# Designing a nanobody against an Imm50 family immunity protein

The binder covers a surface made mostly of loops, with a few strand residues and the C-terminal tail, on an Imm50 family immunity protein from Streptomyces. No binding was measured; all structures and outcomes here come from computational prediction.

Target: MSASDWHRTLDHLGELGDLYETLPPLNLCDPFYVHFDEREESVTVGFTTTVEPSAPPPGWLENAVNTVEFYLLFSGVAEARVFGWGPAQAQHAGLAVKDGRVLATLGNPGTGVEFRARSVHVSKTRVYKAAVSP

Starting nanobody: QVQLVESGGGLVQPGGSLRLSCAASGSGFRIKGMGWYRQAPGEQRESVASMYDGDYALYADSVKGRFTISRDNAKNTVALQMNSLKPEDTAVYYCHAPAKRGRNYYLYWGQGTQVTVSS

Here is the predicted structure of the unmutated complex.
């Protein structure tokens, strides 16, 4: 399953499905946030993308909104590994299905986060204006 | 800084073709994609076509099947082939690139090139 088919791993798209007829490939989405919640056995990963929505929300052009931020909530998380983690922002994210589980990877060469989850869905979506060029 | 330079606009009859080009230069930023917006007099600027990494291309519904965006990585350029042009395509066409530095995205625009489709 390619990076462009990652939508097939999701239980539901939430509000992200209202913005895109076809989700942007995950490699065009920049991860910026990872939160592990041991009590809920969950991981939340935040992404931003500049790929334009096919169905933009009301006010998109009027408010110069041009960034979509969304969060993936992974539930039933097991076998989480964090290795070589540092301040560098992860440049790669991947999702795959193996043996009925979602395998997630985030990272850079030599650093990263890997885990398995029972399920994943989009838990929150926002849109906002990108920074003005200098 | 990122600099974007457009070329290829002009006057053409309905049904004709034009090819726009945009070259990007600059340092200190990672360009996230390149594309084209257009703005006709009295209208809002609208997206036309965009090209992202992995040859991922998106088109406005009004231009699908008539316009093709492509890129030349060796020249760091994108081109918009515009076929079957209609008077409604008349607009100033702007090259556009979102670029990343650190955690921030910056939006860069070219100066625009006029496309006029008229008898």

Numbering is sequential along each chain, with no antibody scheme. Every edit is in the binder. Each variant is built on the current lead, initially the starting nanobody, and its edits carry forward only if it takes the lead.

## 1. Position 32

If K to V at position 32 were made, would you expect a stronger or weaker binder? Much weaker, by prediction. This CDR1 lysine forms a salt bridge with target D30, and the valine variant finds no reliable pose. Short, uncharged valine cannot replace a charge pair that this design may depend on.

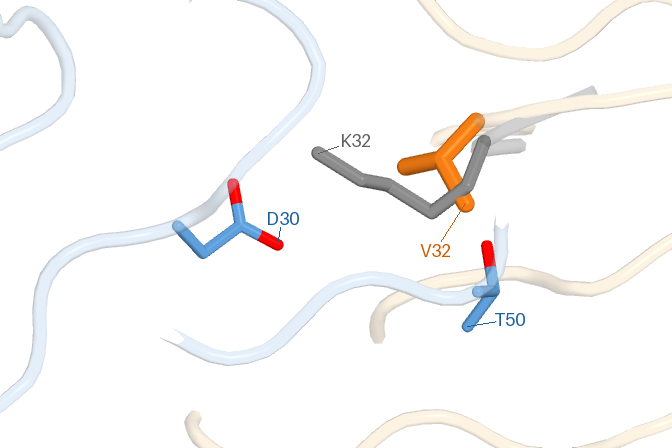
K to V at position 32, overlaid on the earlier pose near target D30 and T50, with the old side chain gray, the new one orange and target residues blue. Each close-up shows one of several predicted models, with close polar atoms joined by dashes; the text counts only contacts that most of the models share.

## 2. Position 103

What happens to binding with R to Y at position 103? It likely goes up. The CDR3 arginine has no steady partner, whereas tyrosine rests against target Q89. A flat ring probably offers a better packing surface than a flexible, charged chain. This variant becomes the current lead.

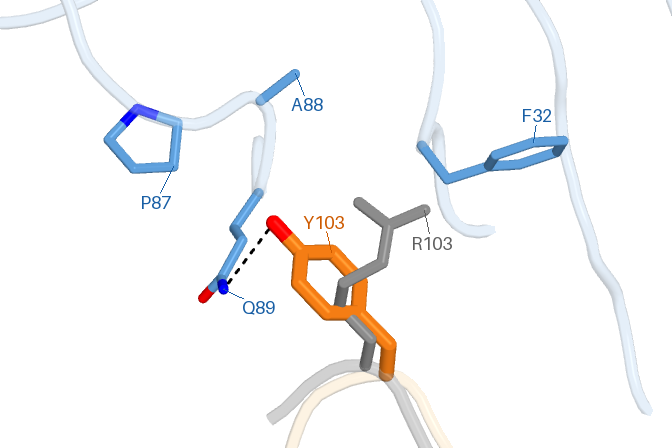
R to Y at position 103, near target F32 and Q89.

## 3. Positions 107 and 108

What's the verdict on L to R at position 107 with Y to L at position 108? Very unfavourable, with much weaker predicted binding. In the current lead, these CDR3 residues lie against target N66 and S133, respectively. The variant has no convincing placement, and either the added charge or the lost ring could be responsible.

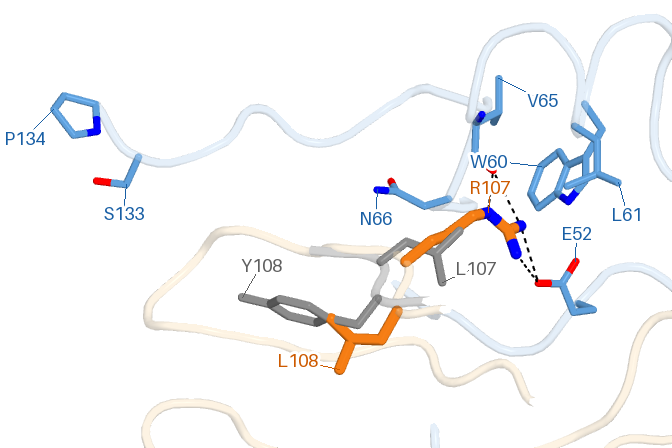
L to R at position 107 and Y to L at position 108, near target N66 and S133.

## 4. Position 53

Would D to N at position 53 give a stronger or weaker binder? Far weaker, the prediction says. This CDR2 aspartate only grazes target L28, yet with its neutral counterpart the binding arrangement becomes uncertain. The contacts do not explain this.

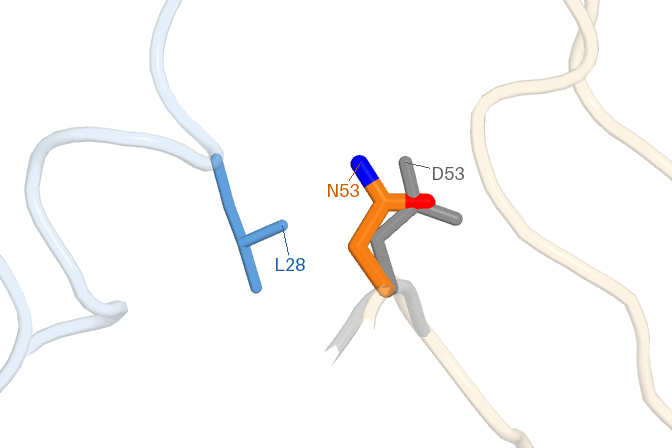
D to N at position 53, near target L28.

## 5. Positions 105 and 106

What happens to binding with Y to F at position 105 and Y to R at position 106? It likely drops sharply. In CDR3, Y105 hydrogen-bonds to target D30 and T48, while Y106 lies along target A131, S133 and P134. The variant does not dock convincingly. It loses a hydroxyl at one position and trades a ring for a charge at the other, so the cause is unresolved.

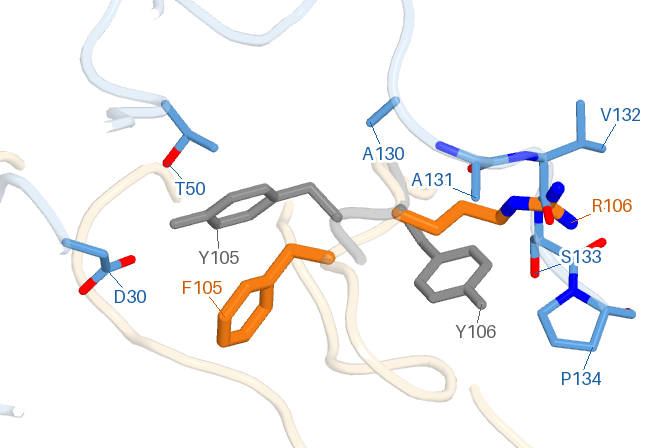
Y to F at position 105 and Y to R at position 106, overlaid on the earlier pose near target D30, T50, A131 and P134.

## 6. Position 98

What's the verdict on P to R at position 98? Favourable: predicted binding improves. The CDR3 proline packs against target T50. Arginine keeps that contact and adds a hydrogen bond to T50, which proline cannot donate, plausibly explaining the gain.

Nearby, binder N104 meets target A130. Binder Y105 loses its backbone bond to target A131, but gains one to the T48 backbone and packs against T49. This variant becomes the current lead.

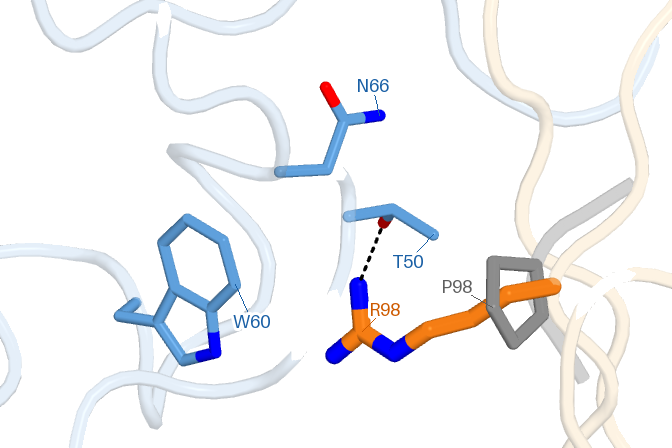
P to R at position 98, near target T50, W60 and N66.

## 7. Position 105

With Y to D at position 105, would you call the binder stronger or weaker? Much weaker, as modelled. The tyrosine nestles against target T48, T49, T50 and T67 and hydrogen-bonds to D30 and T48. The aspartate variant yields no dependable pose, probably because it removes the ring and puts a negative charge near target D30.

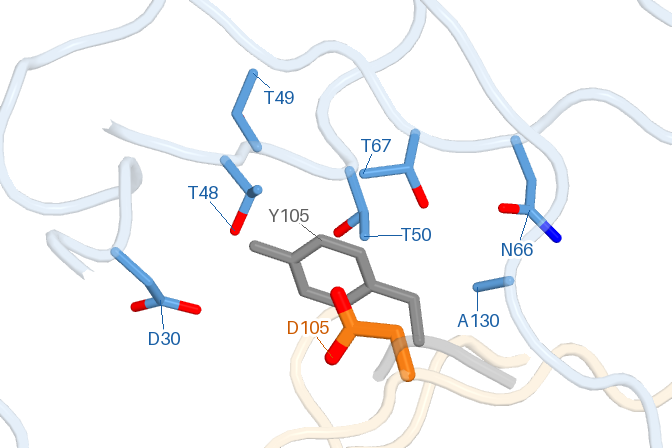
Y to D at position 105, near target D30, T48, T50 and T67.

## 8. Position 32

What happens to binding with K to Y at position 32? It likely falls a long way. The lysine's salt bridge to target D30 goes, and no clear pose emerges. Tyrosine can donate a hydrogen bond, but that apparently does not replace the charge in this design.

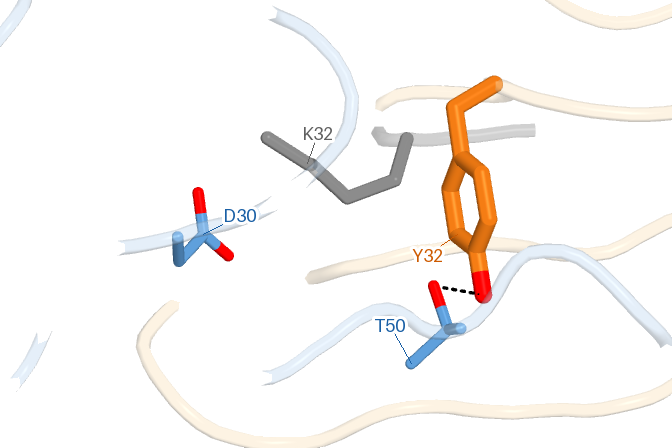
K to Y at position 32, near target D30 and T50.

## 9. Position 105

What's the verdict on Y to L at position 105? Strongly unfavourable for predicted binding. Leucine lacks both the flat ring that fits among the target's threonines and the hydroxyl suited to D30 and T48. The complex becomes poorly defined, suggesting that hydrophobic bulk alone is insufficient.

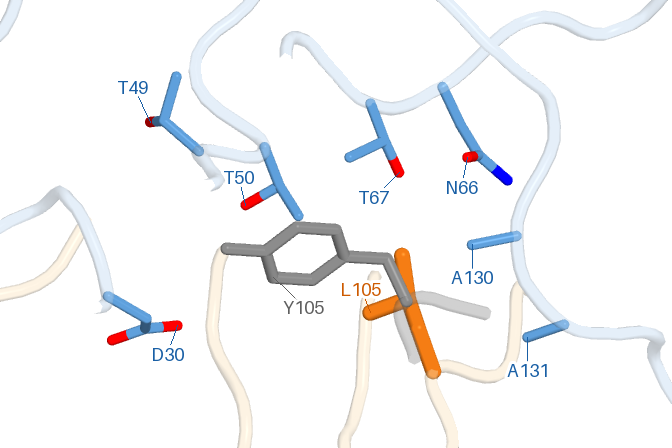
Y to L at position 105, near target D30, T49, T50 and T67.

## 10. Position 32

If G replaced K at position 32, would you expect stronger or weaker binding? Far weaker, by prediction. Glycine has no side chain to reach target D30, and the binder cannot be placed reliably. Valine, tyrosine and glycine all lack the positive charge, a plausible common cause in the designs so far.

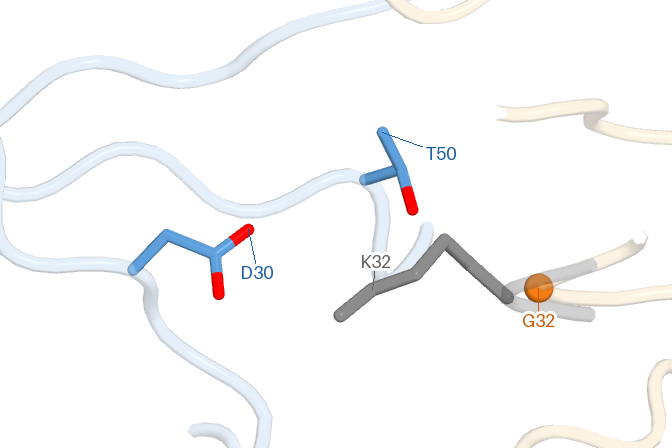
K to G at position 32, near target D30 and T50.

## 11. Positions 58 and 107

What happens to binding with L to M at position 58 and L to I at position 107? It likely rises. In CDR2, methionine brushes target V51 and E52 as lightly as leucine does. In CDR3, L107 only skims target N63, N66 and S133, whereas I107 packs against N66 and bonds to S133 through its backbone.

Binder S50 and Y52 gain hydrogen bonds to target E52, and binder R98 gains one to the target T50 backbone, while binder N104 leaves target A130. The interface may be settling more snugly, though neither edit can be credited alone. Both carry forward in the new current lead.

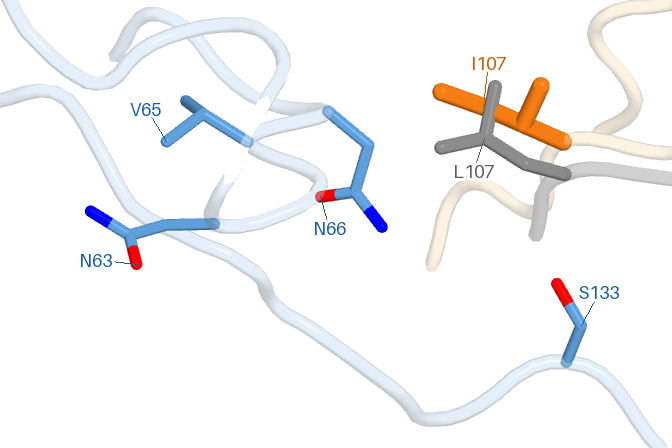
L to I at position 107, near target N63, N66 and S133.

## 12. Positions 32 and 106

What's the verdict on K to V at position 32 with Y to I at position 106? Neutral, with predicted binding about unchanged. Valine loses the salt bridge to target D30 and only grazes T50. Isoleucine gives up tyrosine's packing against target A131 and P134 for a faint touch on S133.

The contrast with variant 1 suggests that contacts gained since then make the lysine dispensable, although the second edit could also contribute.

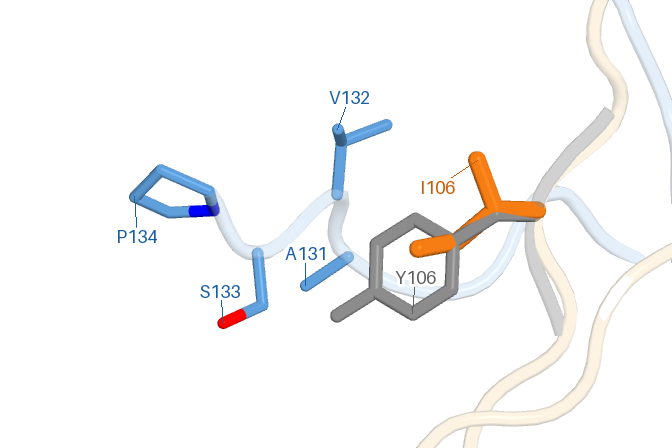
Y to I at position 106, near target A131, S133 and P134.

## 13. Positions 103 and 106

Would Y to F at position 103 with Y to G at position 106 give a stronger or weaker binder? Much weaker, as modelled. In the current lead, Y103 rests on target F32 and Q89, and Y106 on target A131 and P134. The variant has no trustworthy pose. Glycine removes a side chain and may loosen CDR3, but the hydroxyl lost at 103 could matter too.

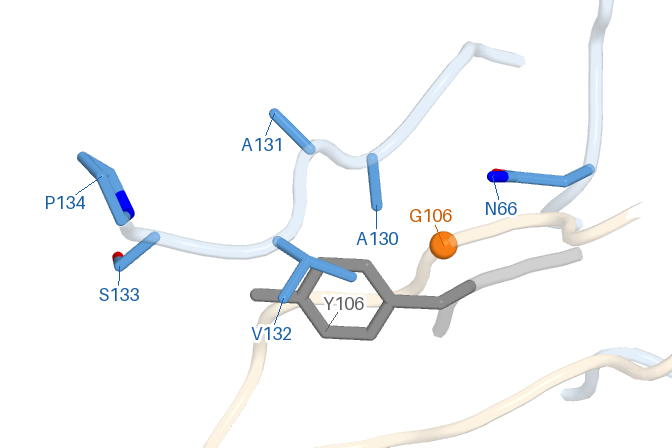
Y to G at position 106, near target A131 and P134.

## 14. Position 101

What happens to binding with R to L at position 101? It likely stays put. This CDR3 arginine has no lasting target contact, and leucine merely brushes target P134. Binder N104 regains target A130, but these changes seem too peripheral to matter.

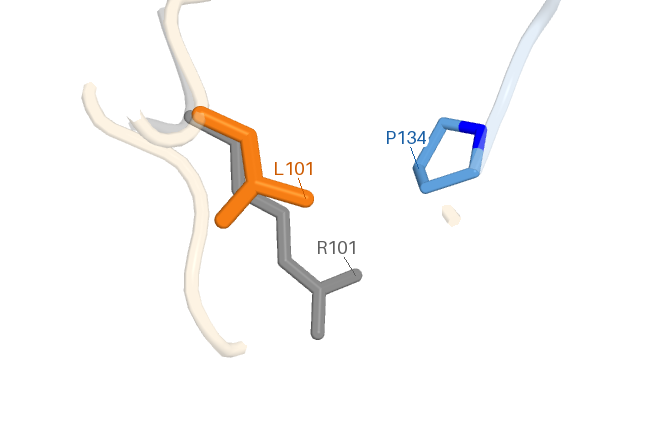
R to L at position 101, near target P134.

## 15. Positions 32 and 53

What's the verdict on K to V at position 32 with D to S at position 53? Neutral: predicted binding is comparable. Valine packs against target T50 without the D30 salt bridge, and serine grazes target L28 as aspartate does. Both positions are sensitive in earlier designs, so their tolerance may depend on the rest of the interface.

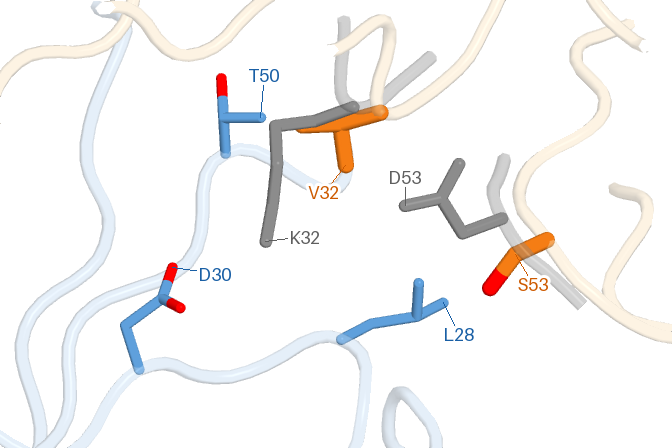
K to V at position 32 and D to S at position 53, near target L28, D30 and T50.

## What this target wants

The best design is variant 11, carrying R to Y at position 103, P to R at position 98, L to M at position 58 and L to I at position 107. It is predicted to bind far better than the start, with moderate confidence in the modelled interface.

Final nanobody: QVQLVESGGGLVQPGGSLRLSCAASGSGFRIKGMGWYRQAPGEQRESVASMYDGDYAMYADSVKGRFTISRDNAKNTVALQMNSLKPEDTAVYYCHARAKRGYNYYIYWGQGTQVTVSS

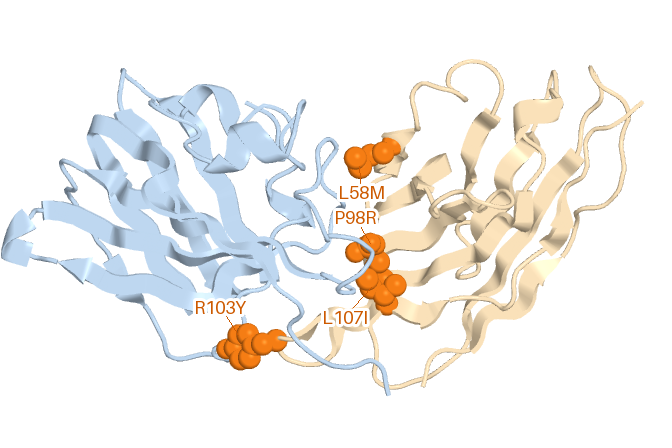
The final complex, with the target pale blue, the binder pale orange and side chains that differ from the start as orange spheres.

The predictions favor an interface carried by CDR3. Position 105 suits tyrosine, with a ring for the target's threonines and a hydroxyl for D30 and T48. Position 98 suits arginine, which in the final design bonds to target T50 and forms a salt bridge with E52. Tyrosine at 103 covers target F32 and Q89, and isoleucine at 107, tested only alongside methionine at 58, fits against N66.

Outside CDR3, binder Y37, S50 and Y52 hydrogen-bond to target E52, and Y56 covers target P24, P25 and L28, though none of these is tested by an edit. Lysine at 32, opposite target D30, is the safer choice, with valine tolerated only in later paired edits.

The predictions argue against aspartate or leucine at 105, asparagine at 53, and tyrosine or glycine at 32. They also suggest caution with arginine or glycine at 106 and arginine at 107, each seen only in a pair of edits predicted to weaken binding greatly.